Q: What is the target, and where does the binder sit on it?

A: The target is NADP-dependent isocitrate dehydrogenase from Enterobacteriaceae, possibly just one domain of it. The binder, a nanobody, sits on a site made of helices, strands and adjoining loops.

Q: Here are the sequences, numbered sequentially along each chain rather than by an antibody scheme.

Target: MESKVVVPAEGKKITLQNGKINVPHNPIIPFIEGDGIGVDVTPAMLKVVDAAVEKAYKGERKISWMEIYTGEKSTHVYGQDVWLPAETLDLIRDYRVAIKGH

Starting nanobody: QLQLVESGGGLVQPGGSLRLSCEASGFTLSDYNNYWYRQAPGKQRELVAFISKGGSTFYADSVKGRFTISRDNAKNTVYLQMNSLRPEDTAIYYCVTVFEIGFLINVYWGKGTPVTVSS

In silico complex, binder last:
Amino acid sequence: MESKVVVPAEGKKITLQNGKINVPHNPIIPFIEGDGIGVDVTPAMLKVVDAAVEKAYKGERKISWMEIYTGEKSTHVYGQDVWLPAETLDLIRDYRVAIKGH
Amino acid sequence: QLQLVESGGGLVQPGGSLRLSCEASGFTLSDYNNYWYRQAPGKQRELVAFISKGGSTFYADSVKGRFTISRDNAKNTVYLQMNSLRPEDTAIYYCVTVFEIGFLINVYWGKGTPVTVSS
Repeated sequence: MESKVVVPAEGKKITLQNGKINVPHNPIIPFIEGDGIGVDVTPAMLKVVDAAVEKAYKGERKISWMEIYTGEKSTHVYGQDVWLPAETLDLIRDYRVAIKGH
Repeated sequence: QLQLVESGGGLVQPGGSLRLSCEASGFTLSDYNNYWYRQAPGKQRELVAFISKGGSTFYADSVKGRFTISRDNAKNTVYLQMNSLRPEDTAIYYCVTVFEIGFLINVYWGKGTPVTVSS
């Protein structure tokens, strides 16, 4: 199956070495828009998080967001019956965390 | 420590049955959605079945009517009963739990249990 996810050109993965999490200054963090109200809530949530990170680190760190898919949006990206692609689960594991709208 | 441990795989003849188990440690399975995925040699992992925290079930078309997912909350274990097995069911079977806590989502995969259907 071809990957449907666009990895941001900027940013680095969060890594785990010897049980310790290493968060780079520009982490790639997956997000899922979600169905229903998630379409409206997710953009606002990302803006709030971006503003908090900018303020906390005085503009020295930022998040590179990477959209991954579940639900109705996934069926539009991957095909009619693909509501939870294995790629999405792999990316959540590989990138250590993801954020989901409602 | 969170763990998912699958068991019950093995070698079976076509038409046979196997029951896979996935025991969870460190969390309560019934609070989350639980999934079985499989990966046949040279293929991508695919969803086989899931059971929601509310008890609703889903099956891929390729296994519907032959496989049954169930959960025993007292044993903190999810099962996959596989009947009428076919050679194309040969795969490594993985137990997966998806955690949603507020806006955060995480995923735990089991190590997998191999199933071989062959004469």

How do they meet?

A: Every structure and binding effect here is computed by a model, not measured. The nanobody's CDR3 forms backbone hydrogen bonds with the target strand at A98 and K100 and lies against target M45, L89 and I92. Framework residues and the other CDRs meet the target between W83 and D90. Each trial is compared with the baseline, the best design so far.

Q: What does F103E, in CDR3, do?

A: Predicted affinity is about the same. Binder F103 rests against target M45 and shares a backbone hydrogen bond with target K100. The glutamate cannot be placed reliably, so contacts do not explain why it is tolerated. The starting design remains the baseline.

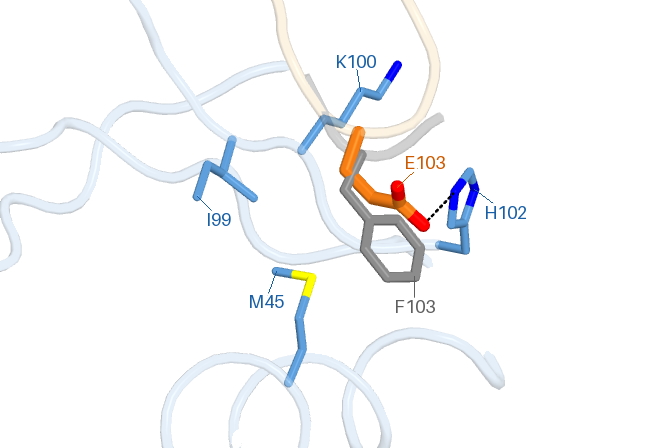
Binder edit F103E, with the old side chain gray, the new one orange, and target M45, I99, K100 and H102 blue. Dashes in these pictures mark polar contacts in a single prediction; the description keeps to bonds found in a majority of the models.

Q: And F103S at the same position?

A: It is predicted to be harmless, with no gain to carry forward. Serine loses the contact with target M45 but keeps the backbone bond to K100, while binder L104 picks up target I99. This suggests that the aromatic ring is dispensable.

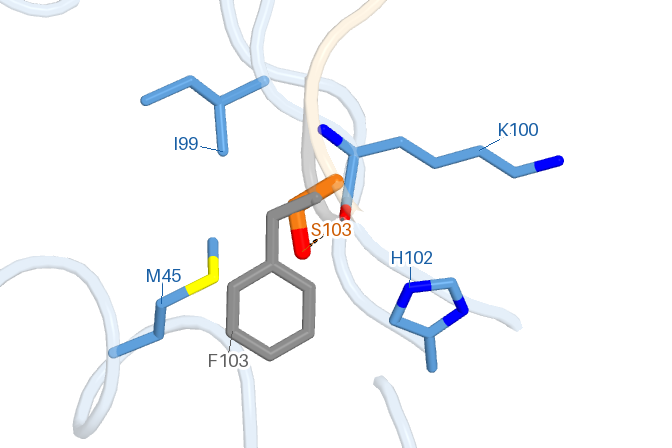
F103S, shown with target M45, I99, K100 and H102.

Q: How does I105Y, also in CDR3, fare?

A: The modelled interaction gets weaker, so isoleucine stays. Binder I105 nestles against target I92, A98 and K100, and its backbone bonds to that of A98. The tyrosine's position is uncertain, but its large ring and polar tip may fit poorly where a compact aliphatic group sits.

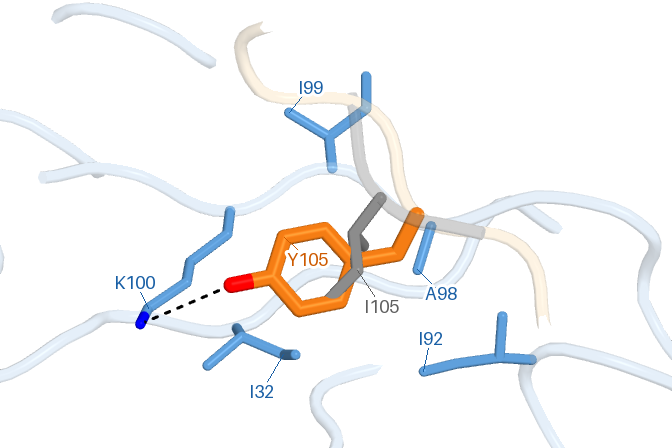
I105Y, shown with target I32, I92, A98, I99 and K100.

Q: What about F103Y?

A: It comes out level in the prediction and is not kept. Tyrosine preserves both the packing against target M45 and the backbone bond to K100, so the added hydroxyl seems to make little difference.

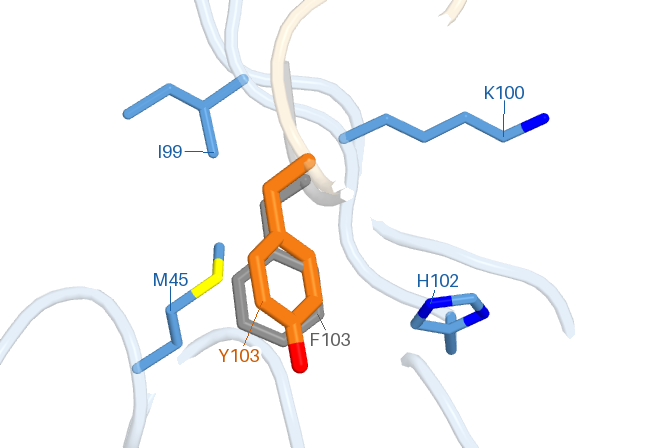
F103Y beside target M45, I99, K100 and H102.

Q: What happens with V96Q, at the base of CDR3?

A: The variant is inferior by the score and is set aside. Binder V96 only grazes target L89, and glutamine has no dependable placement. So light a contact hardly explains the loss. Possibly a longer side chain disturbs the packing beneath the loop.

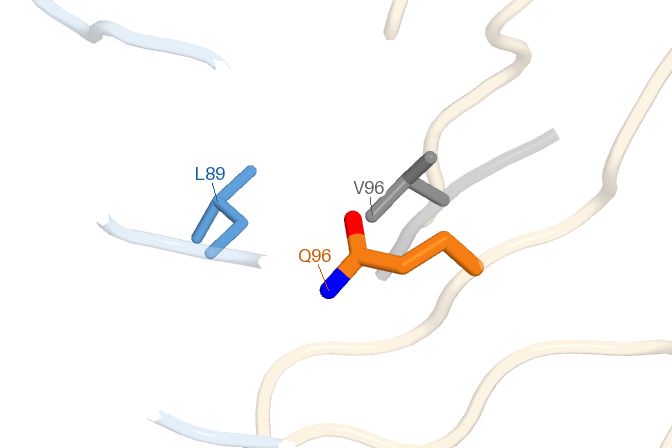
V96Q, shown with target L89.

Q: And F50M, in CDR2?

A: The modelled interaction gets stronger, and F50M enters the baseline. Binder F50 has no consistent contact with the target, whereas methionine lies against target W83. Binder Y35 and L47 also gain contact with that tryptophan. A flexible, nonpolar side chain may let the indole settle in where a rigid phenyl ring does not.

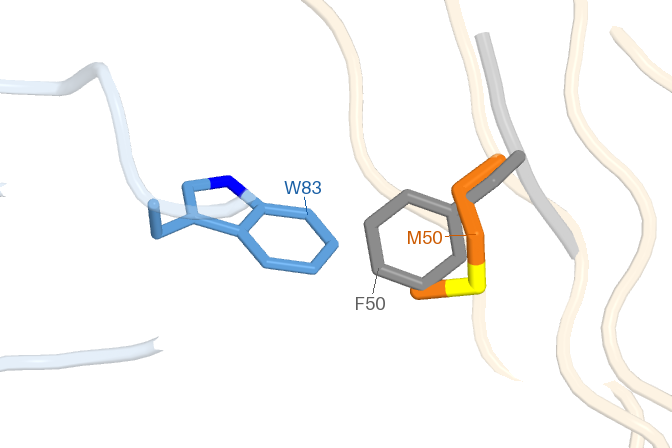
F50M beside target W83.

Q: What does D31N, in CDR1, change?

A: Predicted affinity hardly moves, and the baseline keeps D31. Neither aspartate nor asparagine holds a steady contact with the target, which may be why removing the charge matters so little.

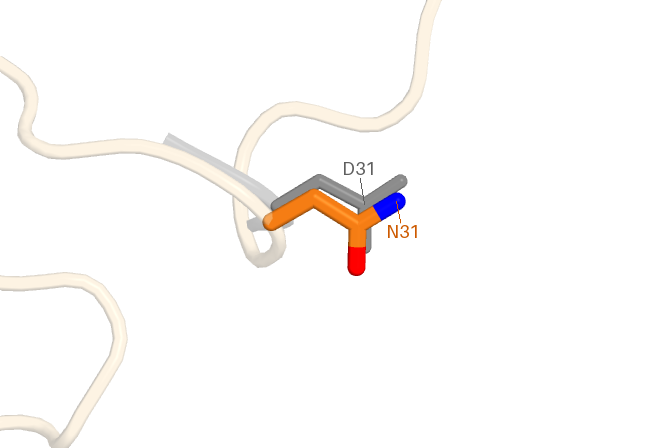
D31N, with no target residue near enough to draw.

Q: How does V107E, in CDR3, turn out?

A: It comes out far behind in the prediction and is dropped. Binder V107 sits against L89 and I92, a hydrophobic patch on a target helix. The model cannot settle where glutamate goes, but pressing a carboxylate against that patch would probably be costly.

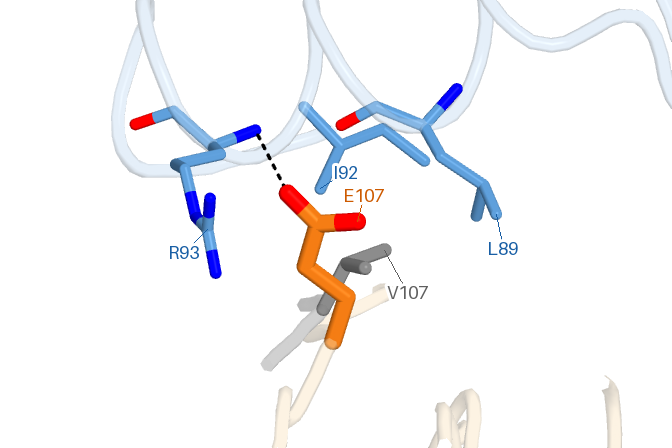
V107E, shown with target L89, I92 and R93.

Q: And V107Y?

A: Predicted affinity is much lower, so valine stays. Tyrosine has no reliable pose to compare with valine's fit against target L89 and I92. Since it is uncharged, the result suggests that bulk is also a problem here.

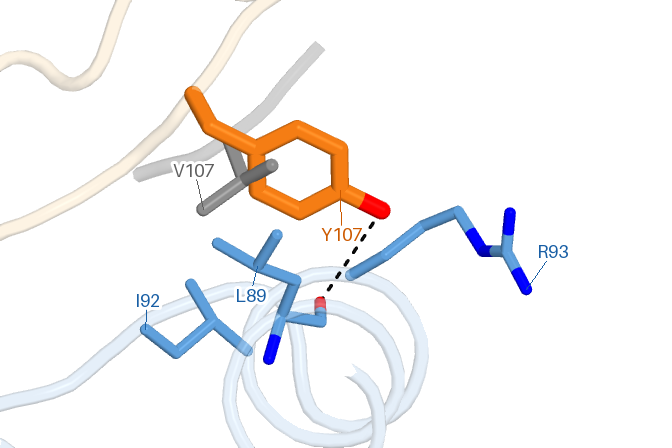
V107Y beside target L89, I92 and R93.

Q: What about N106F, next door in CDR3?

A: It comes out far ahead in the prediction and joins F50M in the baseline. Binder N106 merely brushes target I92 and R96, while phenylalanine packs against target V97, as binder L104 now does too. The salt bridge between binder E100 and target K100 is lost. Covering the nonpolar valine plausibly outweighs that loss.

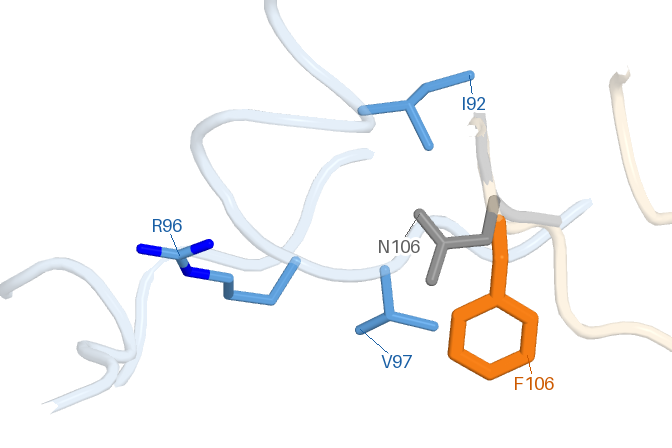
N106F, shown with target I92, R96 and V97.

Q: What is the effect of Y32W, in CDR1?

A: It is predicted to be helpful, and the baseline now carries it with F50M and N106F. Neither tyrosine nor tryptophan touches the target consistently, so the contacts leave this gain unexplained. An indirect effect on the binder's loops is only a possibility.

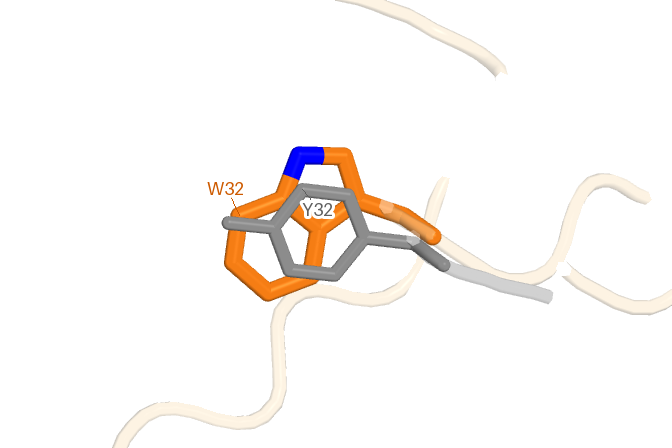
Y32W, with no target residue within drawing range.

Q: How does F106G compare?

A: The modelled interaction gets much weaker, and F106 is retained. Glycine gives up the packing on target V97 and makes only glancing contact with I92. Together with the asparagine result, this points to the value of a substantial nonpolar side chain here. Glycine may also loosen the backbone.

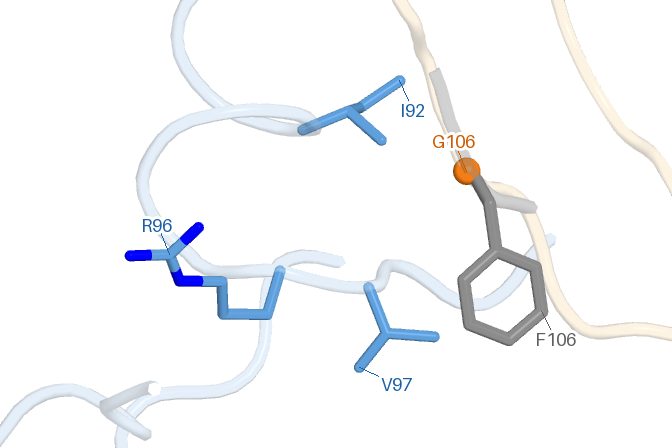
F106G beside target I92, R96 and V97.

Q: And F58W, in CDR2?

A: It is about equal by the score, so the baseline is unchanged. Either ring lies against target W83, and a new contact between binder V98 and target L89 brings no evident benefit. Phenylalanine appears to supply enough aromatic surface already.

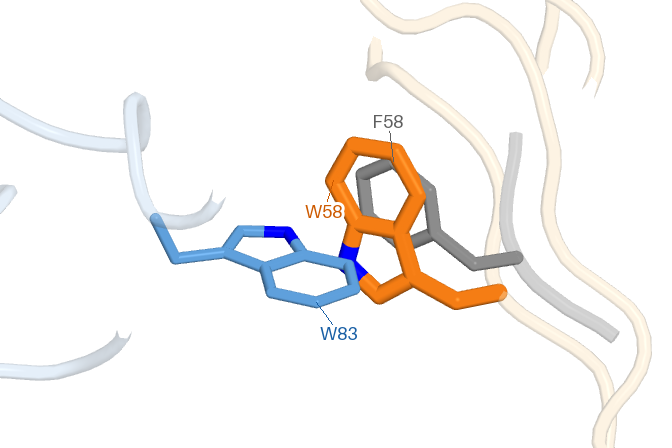
F58W, shown with target W83.

Q: What does V96I do?

A: It is predicted to be very harmful and is not adopted. Isoleucine, like valine, only skims target L89, so the target contacts do not account for the drop. Both isoleucine and glutamine are larger than valine, which suggests limited room at the base of CDR3.

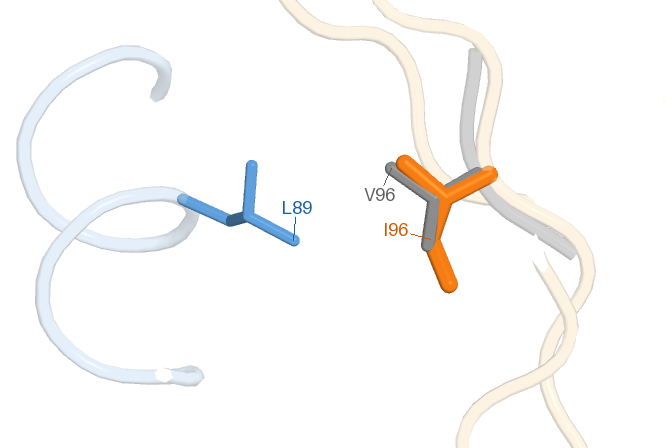
V96I beside target L89.

Q: What about L104I, in CDR3?

A: Predicted affinity is lower, and leucine stays. In the baseline, binder L104 rests on target V97, whereas isoleucine scarcely reaches V97 and A98. The two side chains have the same atoms, so the likely cause is shape: branching nearer the backbone seems to spoil the fit.

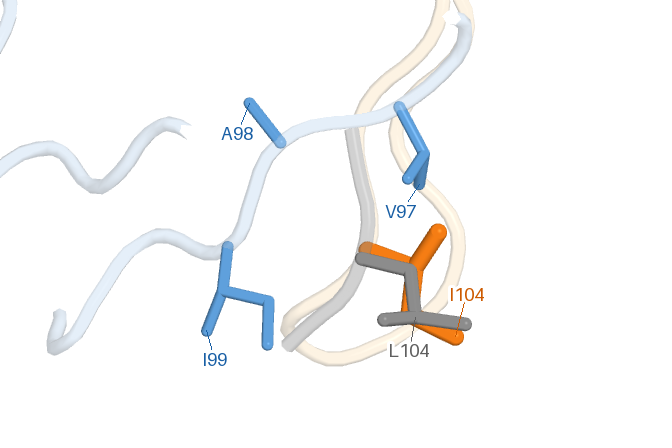
L104I, shown with target V97, A98 and I99.

Q: How does V107I fare?

A: It is far inferior by the score and is discarded. Valine's contacts with target L89 and I92 give way to an uncertain placement. Isoleucine is also nonpolar and branched, and only one carbon larger, so the space appears to be very tight.

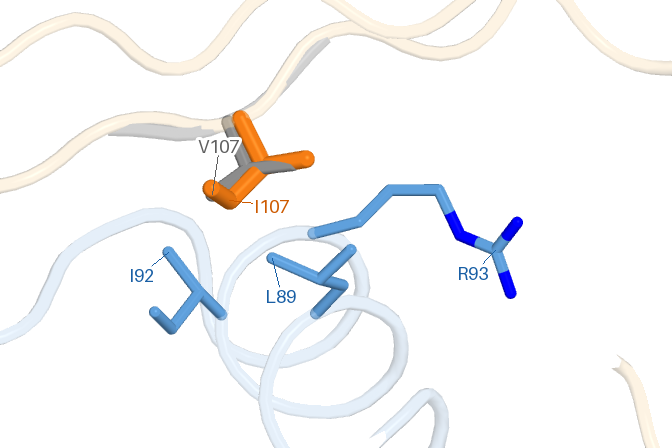
V107I, shown with target L89, I92 and R93.

Q: What happens with V107D?

A: The modelled interaction gets far weaker, leaving the baseline as it is. Aspartate cannot be positioned with confidence. It is close to valine in size, so the probable difficulty is its charge, where valine offers target L89 and I92 a nonpolar surface.

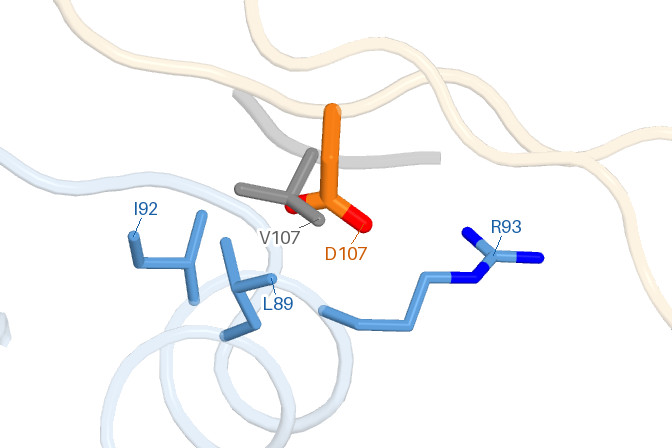
V107D beside target L89, I92 and R93.

Q: And V107M?

A: It falls far behind in the prediction and is not kept. The model gives no trustworthy picture of methionine in valine's place against target L89 and I92. Being nonpolar and flexible apparently does not make up for its extra length.

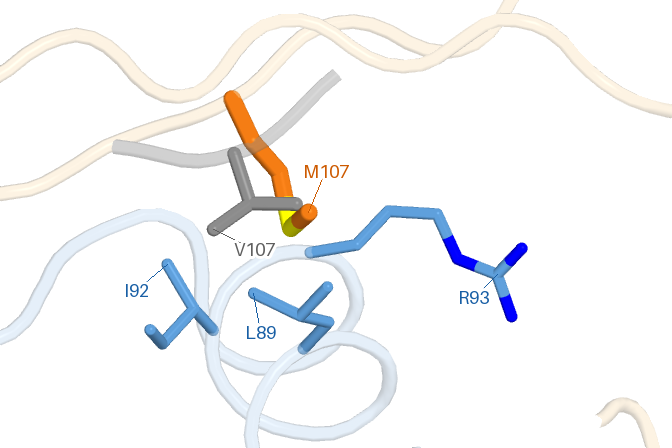
V107M, shown with target L89, I92 and R93.

Q: Which design ranks best overall?

A: The one carrying Y32W, F50M and N106F. Its predicted affinity is far higher than that of the starting design, and its interface is modelled with confidence.

Its sequence is: QLQLVESGGGLVQPGGSLRLSCEASGFTLSDWNNYWYRQAPGKQRELVAMISKGGSTFYADSVKGRFTISRDNAKNTVYLQMNSLRPEDTAIYYCVTVFEIGFLIFVYWGKGTPVTVSS

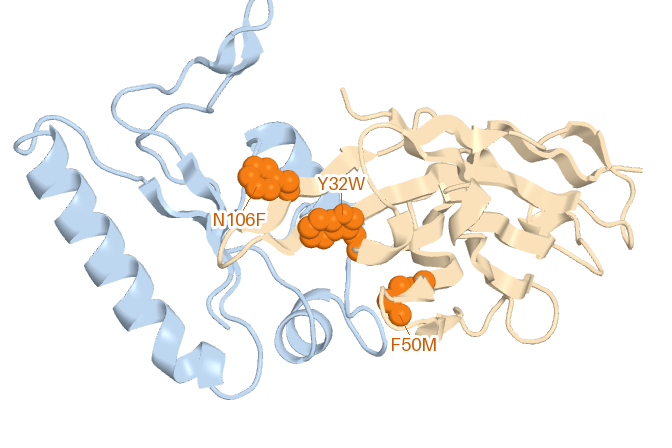
The whole complex, with the target pale blue, the binder pale orange, and the side chains changed by Y32W, F50M and N106F as orange spheres.

Q: What does this target want from a binder?

A: The predictions favor a CDR3 that pairs its backbone with target A98 and K100 and presents closely fitting nonpolar side chains. That means binder L104 and F106 over target V97, binder I105 against target I92, A98 and K100, and binder V107 on target L89 and I92. The salt bridge to target K100 appears expendable.

Around target W83, they favor methionine over phenylalanine at binder position 50 and accept either phenylalanine or tryptophan at 58. In the best design it is binder L47 and F58 that lie against W83, so M50 may help partly indirectly. Tryptophan is preferred to tyrosine at binder position 32, for no reason visible in the contacts.

The modelled interface also includes binder Y35 and Y37 at target L84, binder Y37 and W109 at target L89, and a salt bridge from binder R45 to target D90, though no trial tests them.

Binder position 103 tolerates serine, glutamate or tyrosine, and position 31 tolerates asparagine. The predictions argue against charge or extra size at binder position 107, a larger residue at 96, tyrosine at 105, isoleucine at 104, and giving up the ring at 106. At 96, 104 and 107, even a conservative swap lowers predicted affinity, so shape appears to matter as well as hydrophobicity.